# Side-chain changes in a minibinder for a Ferrimonas AcrR-family regulator

The target is a DNA-binding transcriptional regulator of the AcrR family from Ferrimonas.

Target sequence: MRASIIREAKLEISKCGPGSISVLALSKKLGISKNFLYSEFKNREGIVGSVLIELFSGLYNTGVSVNNCEHFNAKEKIVAYYSLCVIKPLINRGDIGVHFLLHNMPFWVGLDEDKKEEMKVAFKLHFDFIERVMVRHGIEHSPDFLELAKVKLNALERGLLLTMANILNPCRKHQAKDIINIISHEVKGLFVTHSEQIDQDKVSVWVEAFINSLPEWAD

Starting minibinder, the first reference: SARDELIRMALEYLVKAYLEKYGFDSDPEDVIAYSRRKMRRIGFEDVPDDLVARLVREIIAELQ

Here is the predicted structure of the unmutated complex.
Amino acid sequence: MRASIIREAKLEISKCGPGSISVLALSKKLGISKNFLYSEFKNREGIVGSVLIELFSGLYNTGVSVNNCEHFNAKEKIVAYYSLCVIKPLINRGDIGVHFLLHNMPFWVGLDEDKKEEMKVAFKLHFDFIERVMVRHGIEHSPDFLELAKVKLNALERGLLLTMANILNPCRKHQAKDIINIISHEVKGLFVTHSEQIDQDKVSVWVEAFINSLPEWAD
Amino acid sequence: SARDELIRMALEYLVKAYLEKYGFDSDPEDVIAYSRRKMRRIGFEDVPDDLVARLVREIIAELQ
């Protein structure tokens, strides 16, 4: 029941944006009592927030798949992960507005405390991906370097997504290779003292395999 | 060769993704058909069907 509510909320958001979510409308459409919806989600912000938390869970699973790839060095894992963070939302553009909800103060204020805490945990798992890669590869860096690297990579990820999702963007649609190239240059600059190279063709092939594995198995 | 390594790497991911979704007891012919479709979509249209079949069977065996 919870999963069907979240799935229907995703469909409504893809049509009309996250502001369109109404507990009453969902209750009527799904034949589910309002009391159940309020008990499970607290309010409309809780429903929308559950969609965002599910997106973060998907990013965590992406990170596990990337970090387990035995063909990648640490730089290639970082490039693949952040490239997927940009590419995946662009495939399902209807939920782009959800990816920017943490910049919306009324949304945050409307979340109950339990949901706020769940959101903080989900975001931290995404924000800490580079740390998990560094641990796996035995790479040590100062806390200051690690914090700056996280900020730079997240800034690039969010900036690319914002730019490429802009309705008025006159630029032609970028391919996965272009995103991988842009992110590869940032990662090279962050790890200039490490001699490992980034094989962008290898990253691109793996990213394309990952992307194309998702839709067909839903059948 | 470098191209051969890329082909095998992609197939390793695709085969693993299929088996995790549908079970490790899946019919190898279904895994091969899926993998051929996906390889074509990601730009490996010229890889011989019998090479894909051989590599998929090897990968399934390695995951056992």

All structures and outcomes here are predictions from a structural model, and none has been verified by measurement.

1. The binder changes L14->E and F44->M are together predicted to be severely damaging. L14, in the first helix, rests on target A209, and F44, in a loop, covers target V205. The variant has no reliable pose. A charge against nonpolar surface could be responsible, as could the missing ring.

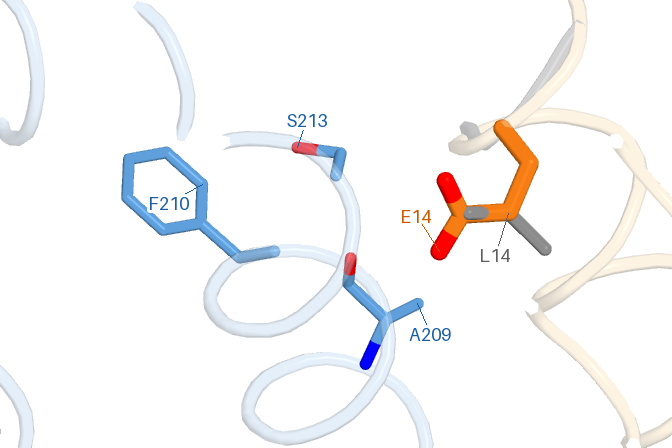
L14->E near target A209, F210 and S213, overlaid on the reference pose, with the old side chain gray, the new one orange and target residues blue. Only one of the repeated predictions is pictured each time, with dashes for its possible hydrogen bonds; the text follows the consensus of the predictions, so the two can differ.

2. With M9->Q, the binder is predicted to bind far worse. M9 reaches from the first helix to target H71, K202, V205 and W206, and the variant cannot be placed with confidence. Glutamine has similar length, so its polar amide is the likely difficulty.

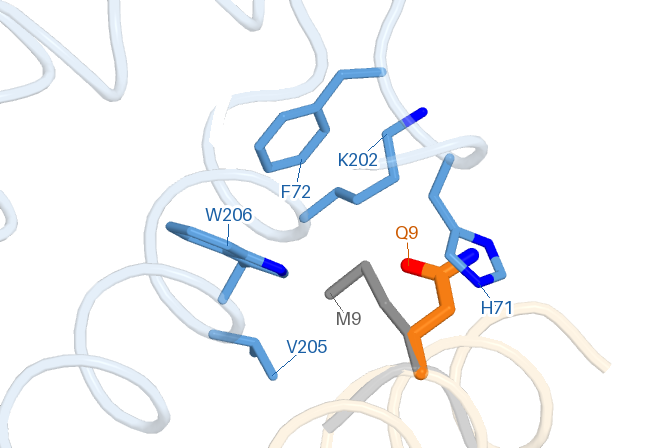
M9->Q, overlaid on the reference pose, near target H71, K202, V205 and W206.

3. Under E12->K and Y18->V, both in the binder's first helix, the modelled interface deteriorates sharply and no dependable pose remains. E12 hydrogen-bonds to target H71, whereas Y18 has no lasting target contact. Charge reversal may remove that bond, although valine could also weaken the helix.

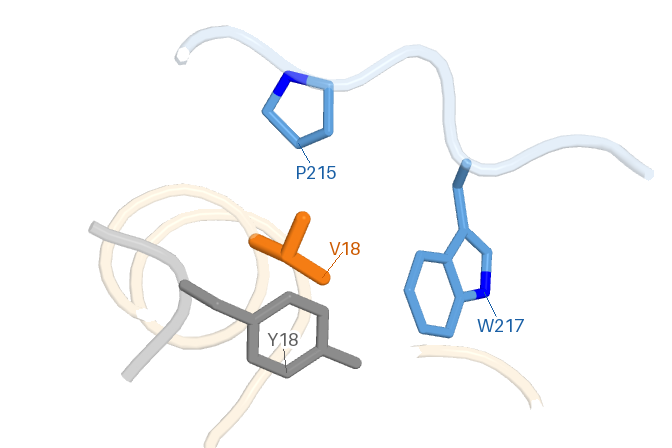
Y18->V with target P215 and W217.

4. Combining M9->S and Y22->H in the binder is predicted to be very damaging, leaving the pose uncertain. Y22 makes no persistent target contact. Serine is probably too small and polar to replace methionine against target V205 and W206, though its effect is not isolated.

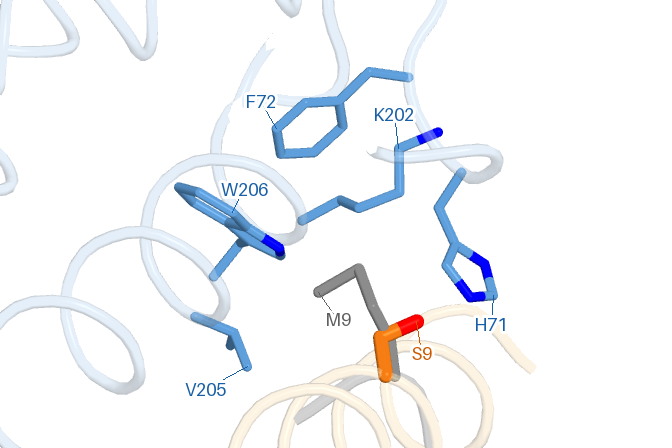
M9->S, overlaid on the reference pose, near target H71, K202, V205 and W206.

5. The binder with A10->L is predicted to bind much worse. A10, in the first helix, only grazes target V205 and A209. With leucine there is no credible pose, which suggests that this light contact leaves little spare room.

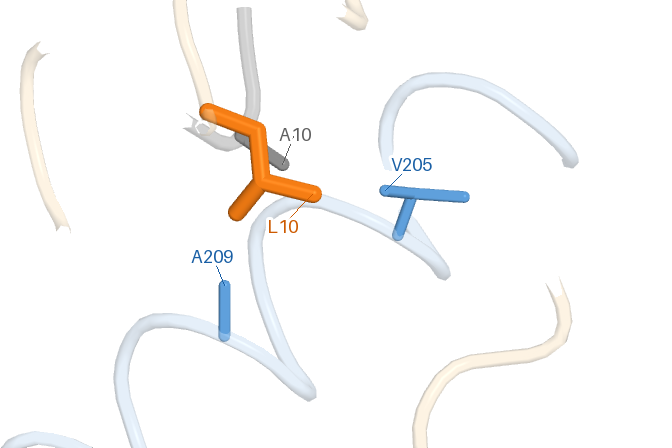
A10->L with target V205 and A209.

6. The change I42->V makes the modelled interface deteriorate greatly. I42, in the binder's second helix, lies against target E208, A209 and N212. Valine is just one carbon smaller, yet the variant finds no settled pose. Reduced packing may contribute, but the contacts do not explain so large an effect.

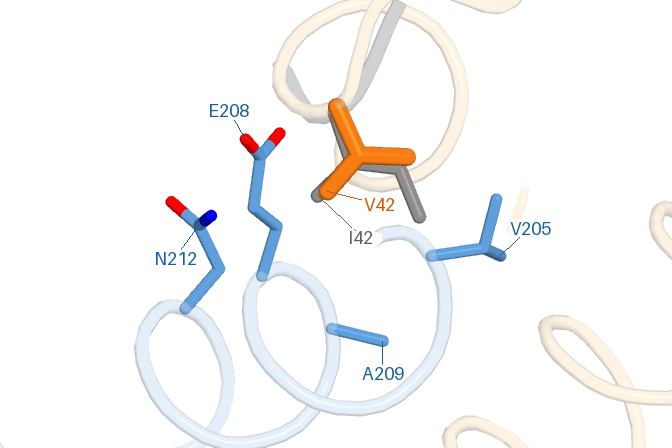
I42->V with target V205, E208, A209 and N212.

7. The change A2->R is predicted to be highly advantageous. Alanine, at the start of the binder's first helix, has no steady target contact, while arginine forms salt bridges with target D199 and D201. Its length and positive charge appear well suited to this acidic patch. The variant becomes the reference.

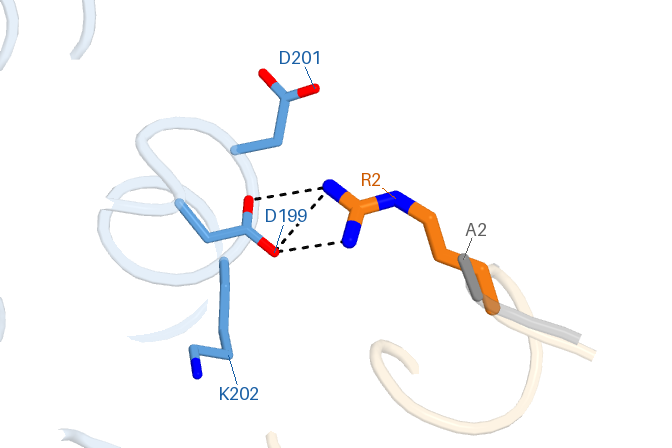
A2->R with target D199, D201 and K202.

8. In the binder's second helix, Y34->M is predicted to be tolerated, with little difference either way. Y34 hydrogen-bonds to the backbone of target S213 in the starting design, but in the reference it only brushes N212 and S213. Methionine loses this slight contact, which seems dispensable. The reference keeps Y34.

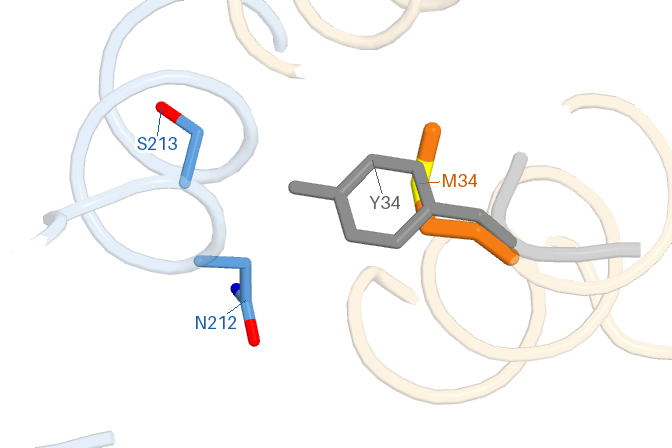
Y34->M with target N212 and S213.

9. With M9->A, the binder is predicted to bind far worse and has no trustworthy pose. A methyl group cannot span the target surface from H71 to W206 as methionine does. Taken with round 2, this suggests a need for both bulk and nonpolar character.

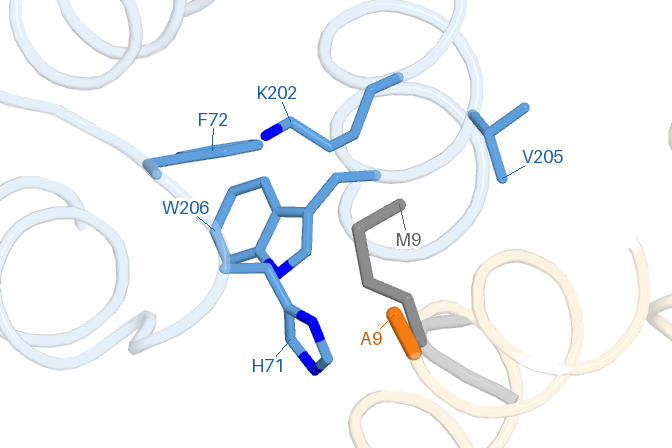
M9->A, overlaid on the reference pose, near target H71, K202, V205 and W206.

10. The pair L6->P and A17->W, in the binder's first helix, is predicted to be severely damaging. L6 leans on target K202, and A17 lightly meets target S213. No convincing pose emerges. Proline may distort the helix and tryptophan may crowd the target, so either could be the cause.

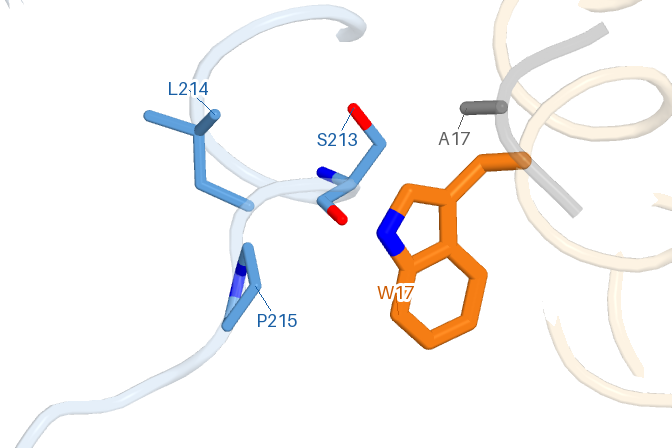
A17->W with target S213, L214 and P215.

11. With binder changes K21->R and L51->E, the modelled interface improves. K21, in the first helix, has no regular target contact, but arginine settles against target P215, plausibly helped by its broad, flat end. Position 51, in the third helix, makes no steady contact before or after. The new packing is the visible explanation, but neither change is tested alone, and both enter the reference.

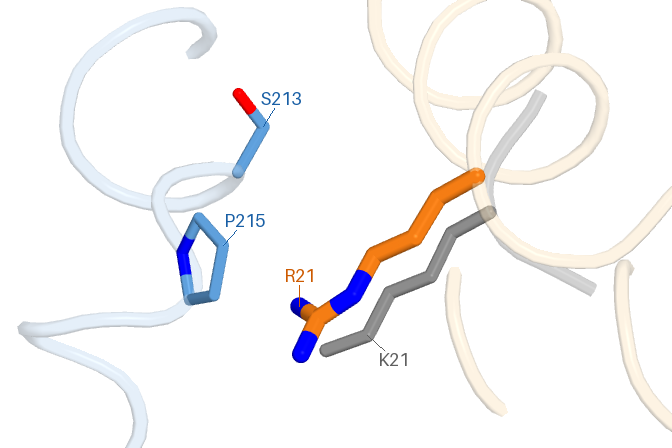
K21->R with target S213 and P215.

12. The binder carrying E12->H and Y13->F is predicted to bind worse. H12 loses the hydrogen bond to target H71. F13, in the first helix, keeps tyrosine's contacts with target W206, A209 and F210 and adds S213. Since the ring still packs, the lost bond is the likelier cause.

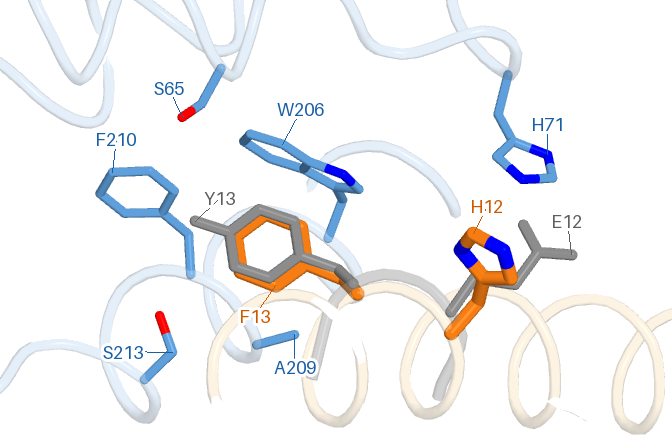
E12->H and Y13->F with target S65, H71, W206, A209, F210 and S213.

13. After the binder changes R21->I and I42->S, the modelled interface deteriorates. I21 loses target P215, and S42 trades isoleucine's packing for a backbone hydrogen bond with target N212. Binder K38 also loses its bond to the N212 backbone. Elsewhere, binder L6 gains contact with target D201, while Y13 hydrogen-bonds to target S213 and L14 rests against it. These gains apparently do not offset the losses.

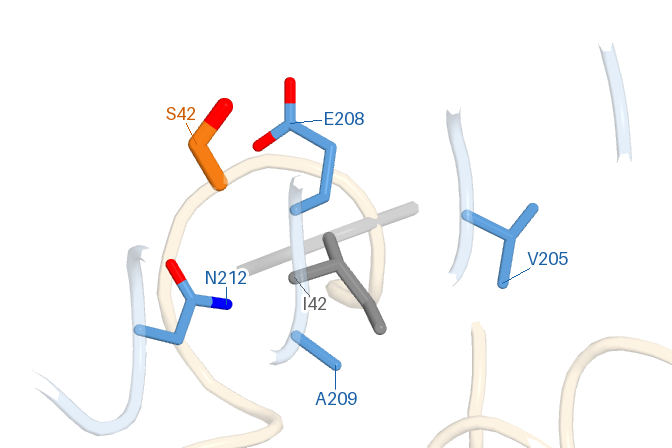
I42->S with target V205, E208, A209 and N212.

14. Together, E12->R and L14->V in the binder are predicted to be strongly damaging. R12 exchanges the bond to target H71 for a salt bridge with target E70. V14 only skims target A209 and S213, where leucine sits firmly on A209. The salt bridge does not rescue the pair, and either loss may matter.

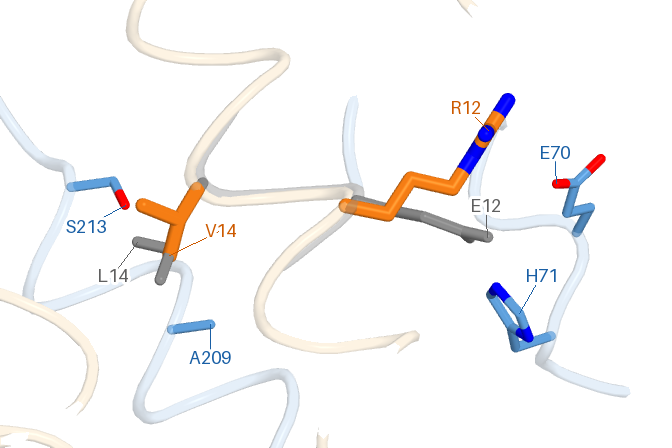
E12->R and L14->V with target E70, H71, A209 and S213.

15. The binder changes M9->I and Y13->H are predicted to be tolerated, performing about as well as the reference. I9 keeps target H71, K202 and W206 but loses V205. H13 retains the ring contacts with target W206, A209 and F210 and hydrogen-bonds to S213, while binder L6 gains target D201. A sizeable nonpolar residue and a ring seem to preserve the essentials, although gains and losses may cancel. Neither change is kept.

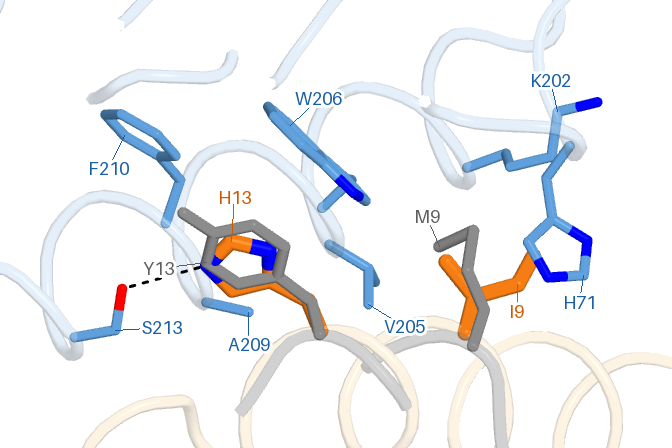
M9->I and Y13->H with target H71, K202, V205, W206, A209, F210 and S213.

16. With A10->Q, the binder is predicted to bind much worse, and its pose is unresolved. Alanine's light contact with target V205 and A209 accommodates neither polar glutamine nor the nonpolar leucine of round 5, which points to size as the constraint.

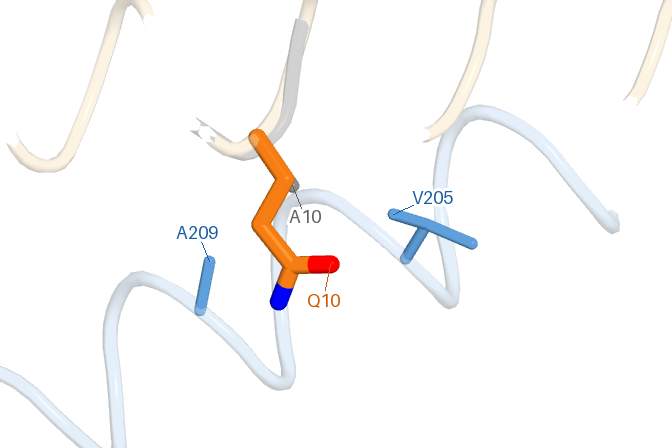
A10->Q with target V205 and A209.

The best design overall is the reference from round 11, carrying A2->R, K21->R and L51->E. It has a confidently modelled interface and is predicted to bind far better than the starting design.

Final sequence: SRRDELIRMALEYLVKAYLERYGFDSDPEDVIAYSRRKMRRIGFEDVPDDEVARLVREIIAELQ

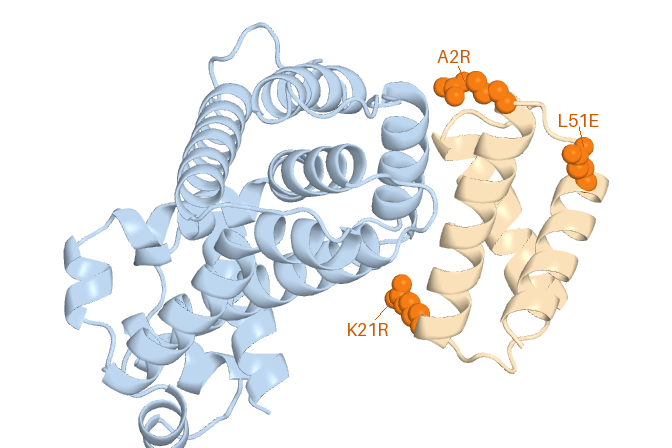
The final complex, with the target pale blue, the binder pale orange and side chains that differ from the start as orange spheres.

The predictions favor a binder that covers the target helix around V205, W206, A209 and F210 with closely fitted side chains. This means a sizeable nonpolar residue at binder position 9, a small one at 10, a ring at 13 and isoleucine at 42. L6, L14 and F44 complete the packing, though they are changed only in pairs.

Around this core, the clearest predicted gain comes from binder R2 facing target D199 and D201. With less certainty, the predictions favor binder R21 against target P215 and E12 bonded to target H71. Binder K38 and R41 add hydrogen bonds to target N212 but are never varied. The changes to avoid are small or polar residues at 9, added bulk at 10 and shorter side chains at 42, and probably also replacing E12 or L14, or putting proline in the first helix.